Designing a minibinder against a NUDIX hydrolase

Our target is a NUDIX hydrolase from a Dehalococcoidia bacterium: MRHGSWSSENSRHMDYLYGMRDRATAVVWRDGLLLLVRDRGFRQFSLPGGGLREGETAEEAVARELEEETGLSTVSVSPLPQCETSDIYNTYLVFEVQTAGTLHIDPGELSAARWWDGREAVPLFGYVARVLARLHWPK

We start from this 78-residue minibinder: MSRLEELRELLRTQPEGVDIREVLEIVAGMDEAEASRRGARKLETLRDRLFSQMSVDEVAESIDPEEFREALKEIAGI

All structures and binding effects here are model predictions, and experiments might show something different.

What's the likely effect of F51W? Likely a loss in binding. In the parent, our best design so far, Phe51 of helix 3 rests against the target's Met14 and Tyr89. With tryptophan, the binder cannot be placed reliably, which suggests that the larger ring fits this patch poorly.

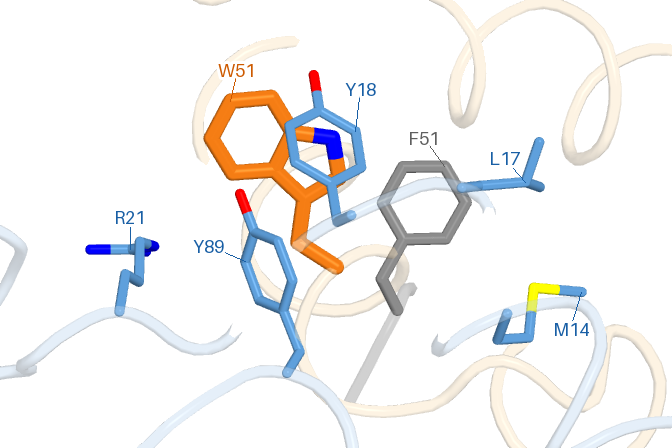
F51W laid onto the parent's pose, with the old side chain gray, the new one orange, and target residues including Met14, Leu17 and Tyr89 blue. Only one of the repeated predictions is pictured each time, with dashes for its possible hydrogen bonds; some don't hold up in repeat predictions, and the text doesn't count them.

Does S52G reduce how well the binder holds onto the target? Yes, the predicted hold is reduced. Ser52, in a binder loop, only grazes the target's Asp87, Tyr89 and Tyr92, yet the glycine variant has no dependable pose. Such faint contacts do not explain the loss.

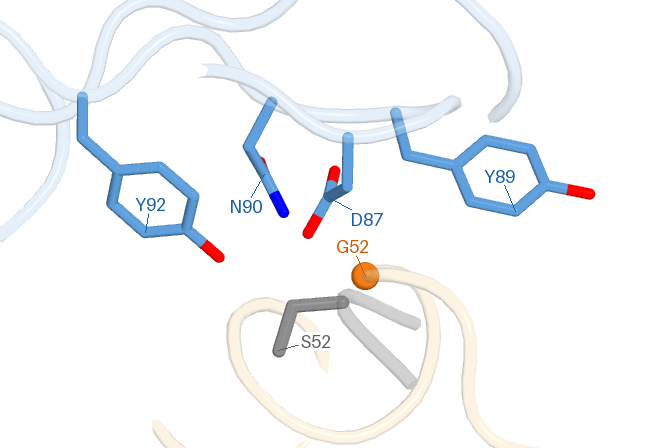
S52G beside target residues Asp87, Tyr89, Asn90 and Tyr92.

Does E44Q/S52D/M54L cost us anything? Yes, binding is predicted to fall. The binder's Glu44, on helix 3, lies near the like-charged target Glu65, while its loop residues Ser52 and Met54 make only glancing contact. Glutamine should ease that repulsion, but the new aspartate might create another with target Asp87. The variant's placement is uncertain, and we cannot blame any single mutation.

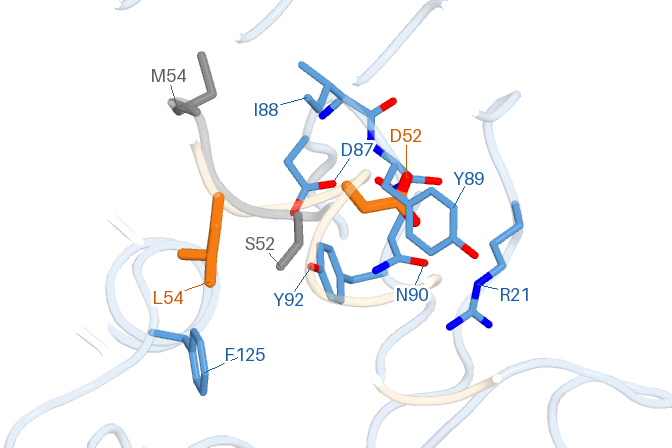
S52D and M54L laid onto the parent's pose, with target residues including Asp87, Ile88 and Tyr89.

What should we expect from R47A? Likely weaker binding. Arg47, on binder helix 3, lies against target Tyr18 and hydrogen-bonds to it. Alanine is short and has no side-chain donor, which may be why no convincing bound arrangement emerges.

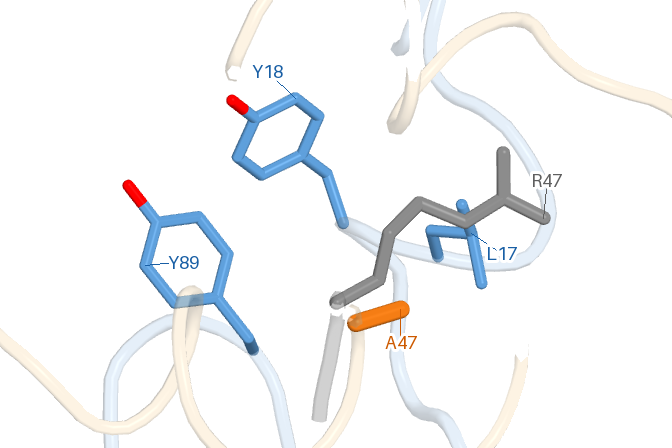
R47A with target residues Leu17, Tyr18 and Tyr89.

May I ask whether A60E loosens the hold? No, the predicted hold becomes far firmer, and this variant is our new parent. Alanine and glutamate alike, here on helix 4, merely brush target Arg43. Elsewhere, binder Phe68 settles against target Phe42, while some contacts disappear, including the salt bridge from binder Arg49 to target Asp39. A negative charge near an arginine may help, but the contacts do not account for so large a gain.

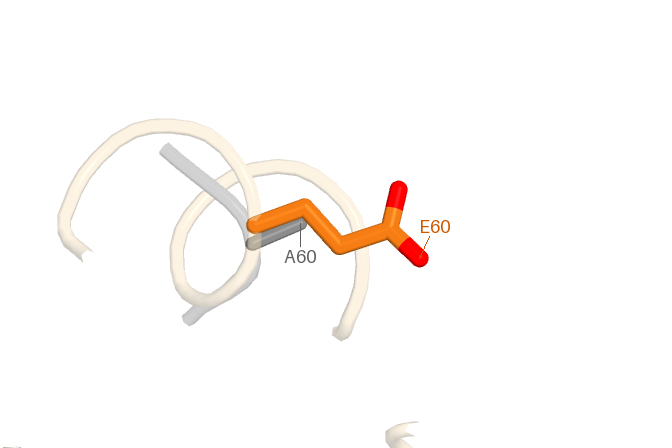
A60E, with no target residue close enough to be drawn.

Do we pay anything for R3M? No, predicted binding holds about level, and we keep the parent. Arg3, on binder helix 1, gives up a salt bridge with target Glu9, and methionine finds no lasting partner. Binder Arg49 regains its bridge to target Asp39, perhaps compensating.

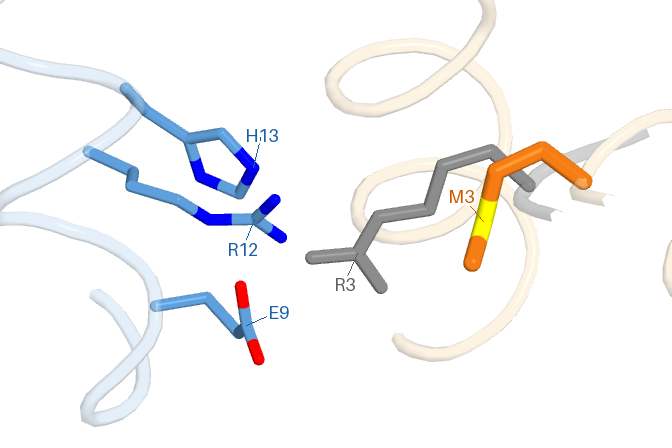
R3M with target residues Glu9, Arg12 and His13.

What's the likely effect of F68A? Likely a large loss in binding. The parent's Phe68, on helix 5, leans on target Phe42, and the alanine variant has no reliable pose. Removing the ring probably costs hydrophobic packing, at the interface or within the binder itself.

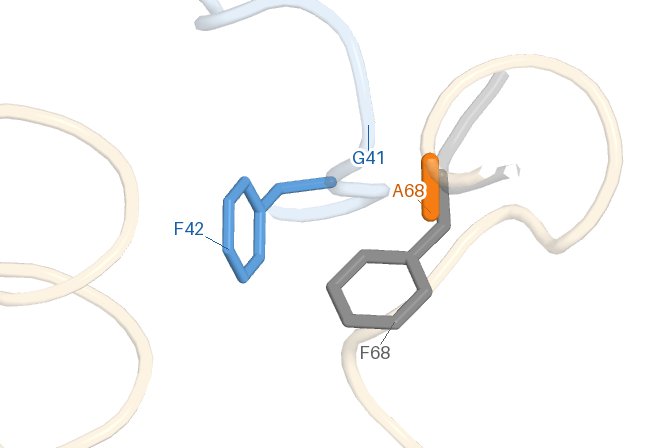
F68A beside target residues Gly41 and Phe42.

Does D64S weaken the binder's grip? Yes, the modelled grip is far weaker. Asp64, in a binder loop, shares a backbone-to-backbone hydrogen bond with target Gly41, which serine scarcely reaches. The neighbouring Ile63 also loses its backbone bond to target Arg43, and new contacts elsewhere do not make up the difference. Serine has the same backbone atoms, so we can infer that the aspartate side chain helps position this loop.

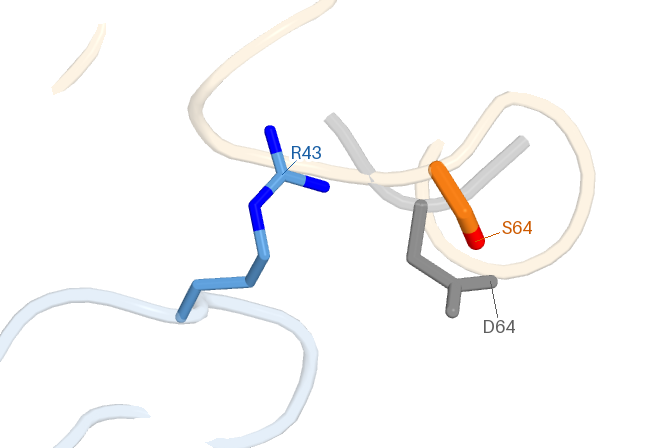
D64S with target Arg43, the parent laid onto the variant's pose.

Does S62N cost us anything in binding? Yes, a great deal of predicted binding is lost. At this helix 4 position, asparagine keeps serine's backbone hydrogen bond with target Arg43 and adds packing against target Gln44. However, binder Phe68 comes away from target Phe42. The larger side chain may shift the binder, trading a valuable contact for lesser ones.

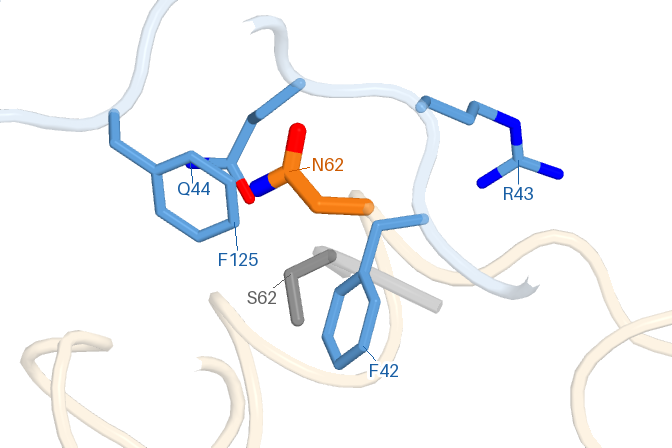
S62N among target residues Phe42, Arg43, Gln44 and Phe125.

What is M30L likely to do? Likely nothing much to binding, so the parent stays. Neither methionine nor leucine at this loop position keeps in contact with the target. Farther off, binder Phe51 gains packing with target Met14, and binder Arg41 loses a salt bridge with target Glu69.

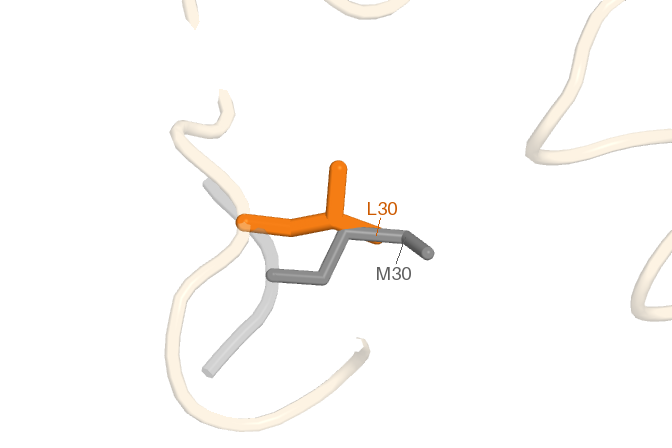
M30L, with no target residue near enough to show.

Does E25K reduce the hold on the target? Yes, the computed hold is reduced. Neither side chain at this helix 2 position touches the target steadily, though binder Arg41 again loses its bridge to target Glu69. That also happens with M30L at no apparent cost, so the contacts leave this result unexplained.

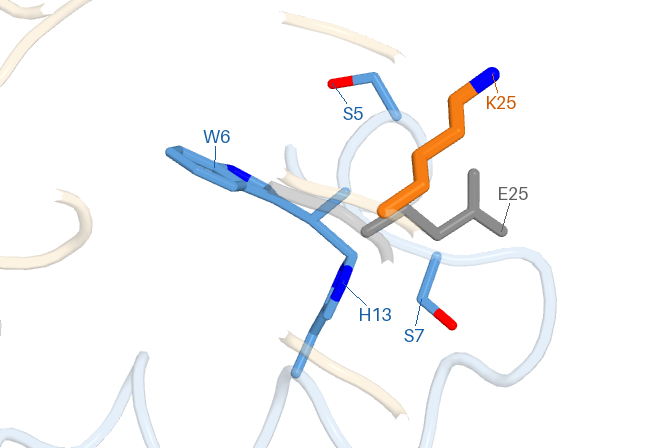
E25K with target residues Ser5, Trp6, Ser7 and His13.

Is there a price for G29E/K42D/P65Y? Yes, a steep one in predicted binding, and no trustworthy pose remains. In the parent, Lys42 of helix 3 hydrogen-bonds to the backbone of target Gly108, while Gly29 of helix 2 and Pro65 of helix 5 hardly meet the target. Aspartate cannot donate that bond and may repel target Glu109, though any of the three mutations could contribute.

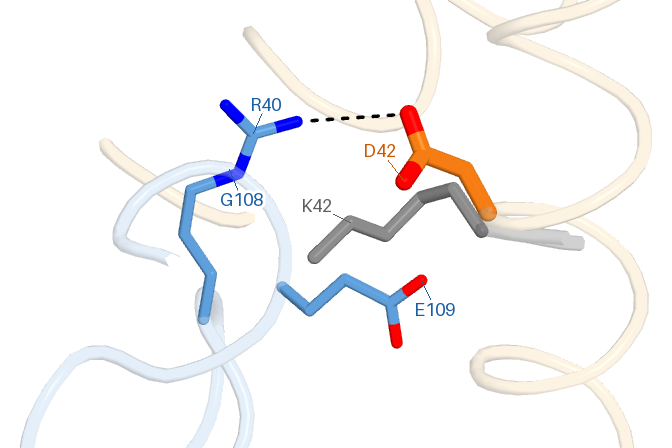
K42D with target residues Arg40, Gly108 and Glu109.

What's the likely effect of E67Y? Likely a large drop in binding. Glu67, on binder helix 5, fits against the target's Arg40 and Gly41 and hydrogen-bonds to the glycine's backbone. The tyrosine variant cannot be positioned with confidence. A bulky neutral ring is probably a poor substitute for a carboxylate beside an arginine and exposed backbone.

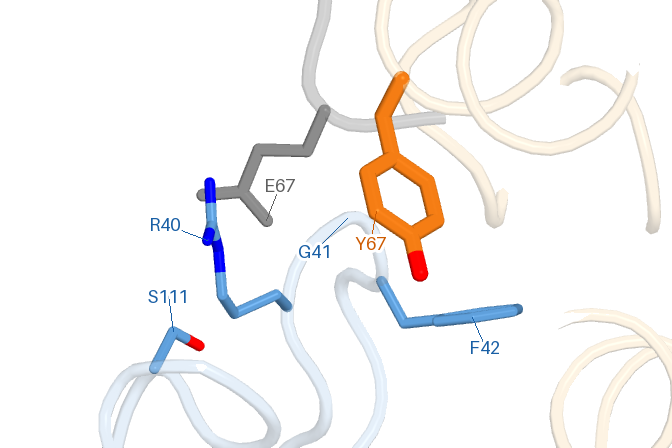
E67Y with target residues Arg40, Gly41, Phe42 and Ser111.

Would you say A71V loosens the hold? No, the predicted hold becomes firmer, and we carry the mutation forward. Ala71, on binder helix 5, makes no lasting target contact, whereas valine reaches target Arg40. Binder Phe51 also recovers its contact with target Met14. Valine's extra methyl groups plausibly help by covering the hydrocarbon stretch of the arginine.

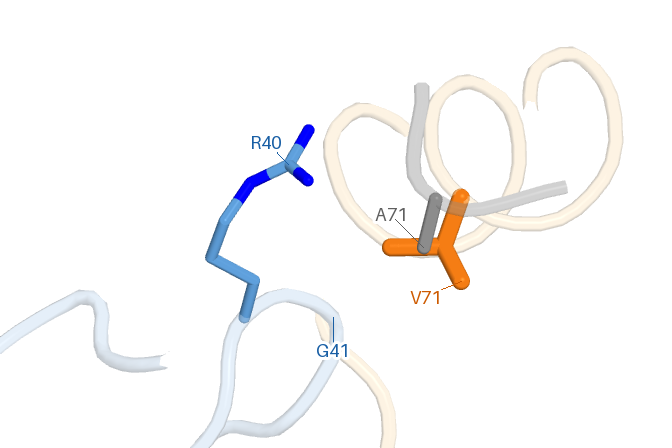
A71V beside target residues Arg40 and Gly41.

Does M54P cost us anything? No, it gains predicted binding and joins the parent. The binder's Met54 only skims the target's Trp6 and Ile88, and proline has no steady contact, so no new interaction explains the gain. Proline restricts the backbone and may steady this loop in a useful shape.

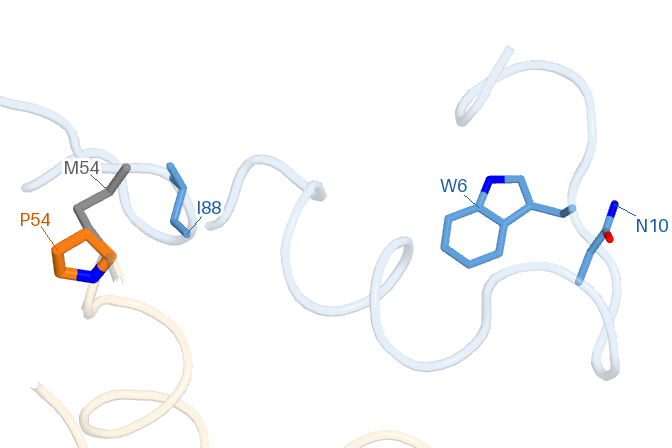
M54P with target residues Trp6, Asn10 and Ile88.

What should we expect from L46I/F51M/E74Q? Likely no real change in binding, and the parent stays. On binder helix 3, isoleucine keeps leucine's contact with target Phe42, while methionine keeps phenylalanine's contact with target Tyr89 but not Leu17. On helix 5, glutamine gives up the salt bridge to target Arg40, while binder Glu67 gains packing against that arginine. The mutations may each be mild, or their effects may cancel.

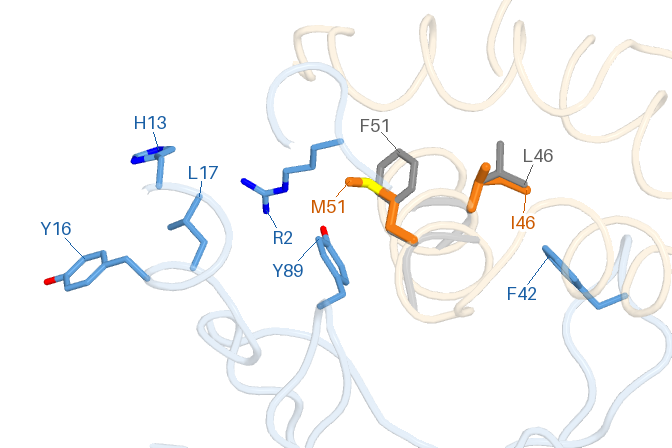
L46I and F51M with target residues including Leu17, Phe42 and Tyr89.

Does F51W reduce the hold of the present parent? Yes, the predicted hold is reduced again. Binder Phe51 lies against both Leu17 and Tyr89 of the target, and tryptophan keeps only Tyr89. Binder Lys42 also swaps its hydrogen bond to target Gly108 for a salt bridge with Glu109. The methionine variant loses Leu17 too without a net penalty, so tryptophan's bulk seems the likelier trouble.

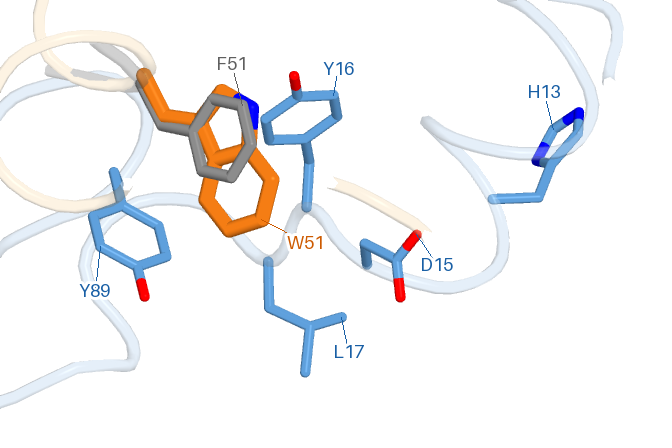
F51W with target residues including Tyr16, Leu17 and Tyr89.

Do we give up any binding with V27L/A35L/S52G? No, predicted binding improves, and all three mutations pass into the parent. Binder positions 27, in helix 2, and 35, in a loop, have no steady target contact before or after. Gly52, like serine, only brushes the target around Asp87 and Tyr89.

Elsewhere, binder Asp48 gains packing against target Arg23 and binder Arg49 a hydrogen bond to target Ser46, while binder Phe68 leaves target Phe42. A subtle reseating may be responsible, but no single mutation earns the credit. Since S52G alone sets the starting design back, either its effect depends on context or the leucines outweigh it.

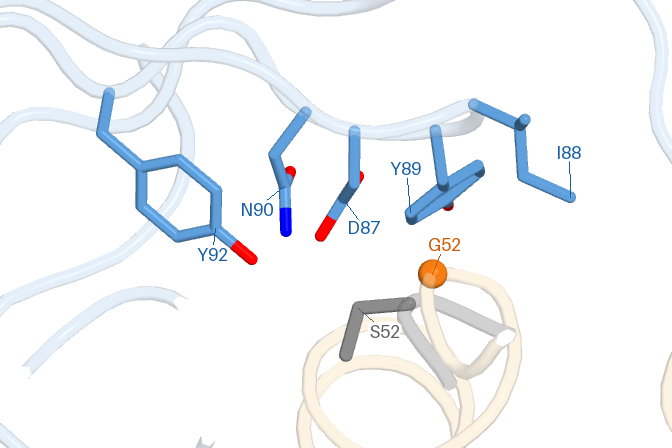
S52G with target residues including Asp87, Ile88 and Tyr89.

Does R49K weaken the hold? No, the modelled hold is essentially unaffected, and we keep arginine. At this helix 3 position, both side chains lie against the target's Phe42 and Phe125, near its like-charged Arg23. Lysine trades a hydrogen bond with target Ser46 and packing against Asp39 for a salt bridge with that aspartate. Either long, positive side chain seems to serve.

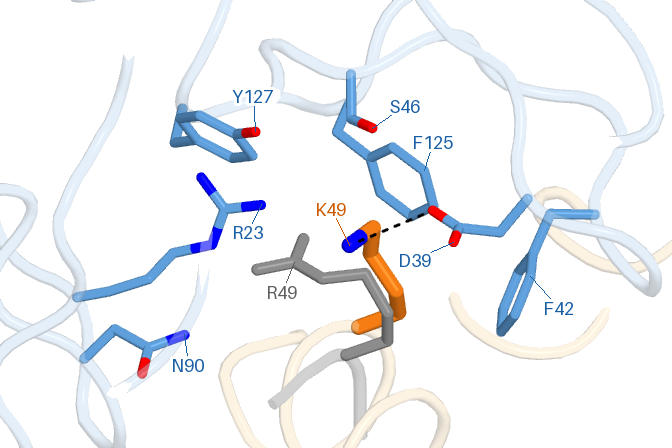
R49K among target residues including Arg23, Asp39, Phe42, Ser46 and Phe125.

The best design overall carries V27L/A35L/S52G/M54P/A60E/A71V, has a confidently modelled interface, and is predicted to bind far better than the start: MSRLEELRELLRTQPEGVDIREVLEILAGMDEAELSRRGARKLETLRDRLFGQPSVDEVEESIDPEEFREVLKEIAGI

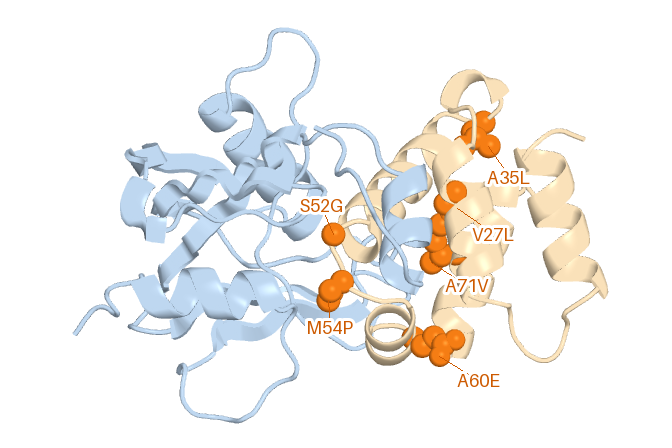
The whole final complex, with the target pale blue, the binder pale orange, and side chains that differ from the start as orange spheres.

So what does this target want from a binder? The predictions favor a helix 3 that matches its mixed charges. Binder Arg41 pairs with the target's Glu65, Glu68 and Glu109, and binder Asp48 with its Arg21 and Arg23, although no variant tests either position. Binder Lys42 reaches target Gly108 and Glu109, position 47 prefers arginine to alanine, and position 49 accepts arginine or lysine. Among these charges, the binder's Leu46 and Leu50 cover target Phe42, and its Phe51 fits against target Leu17 and Tyr89.

The predictions also favor a close fit along the target's Arg40 to Arg43 loop. The binder's Ser62, Ile63 and Asp64 supply backbone hydrogen bonds, supported by acidic Glu67, bulky Phe68 and compact, hydrophobic Val71. At the edge of the interface, the binder does better with glutamate at 60 and proline at 54.

In the binder, the predictions argue against tryptophan at 51, asparagine at 62, serine at 64, tyrosine at 67, and alanine at 47 or 68. The steepest predicted losses from single mutations all come from replacing residues that already hold the target's loop around Phe42, so those are the ones to preserve first.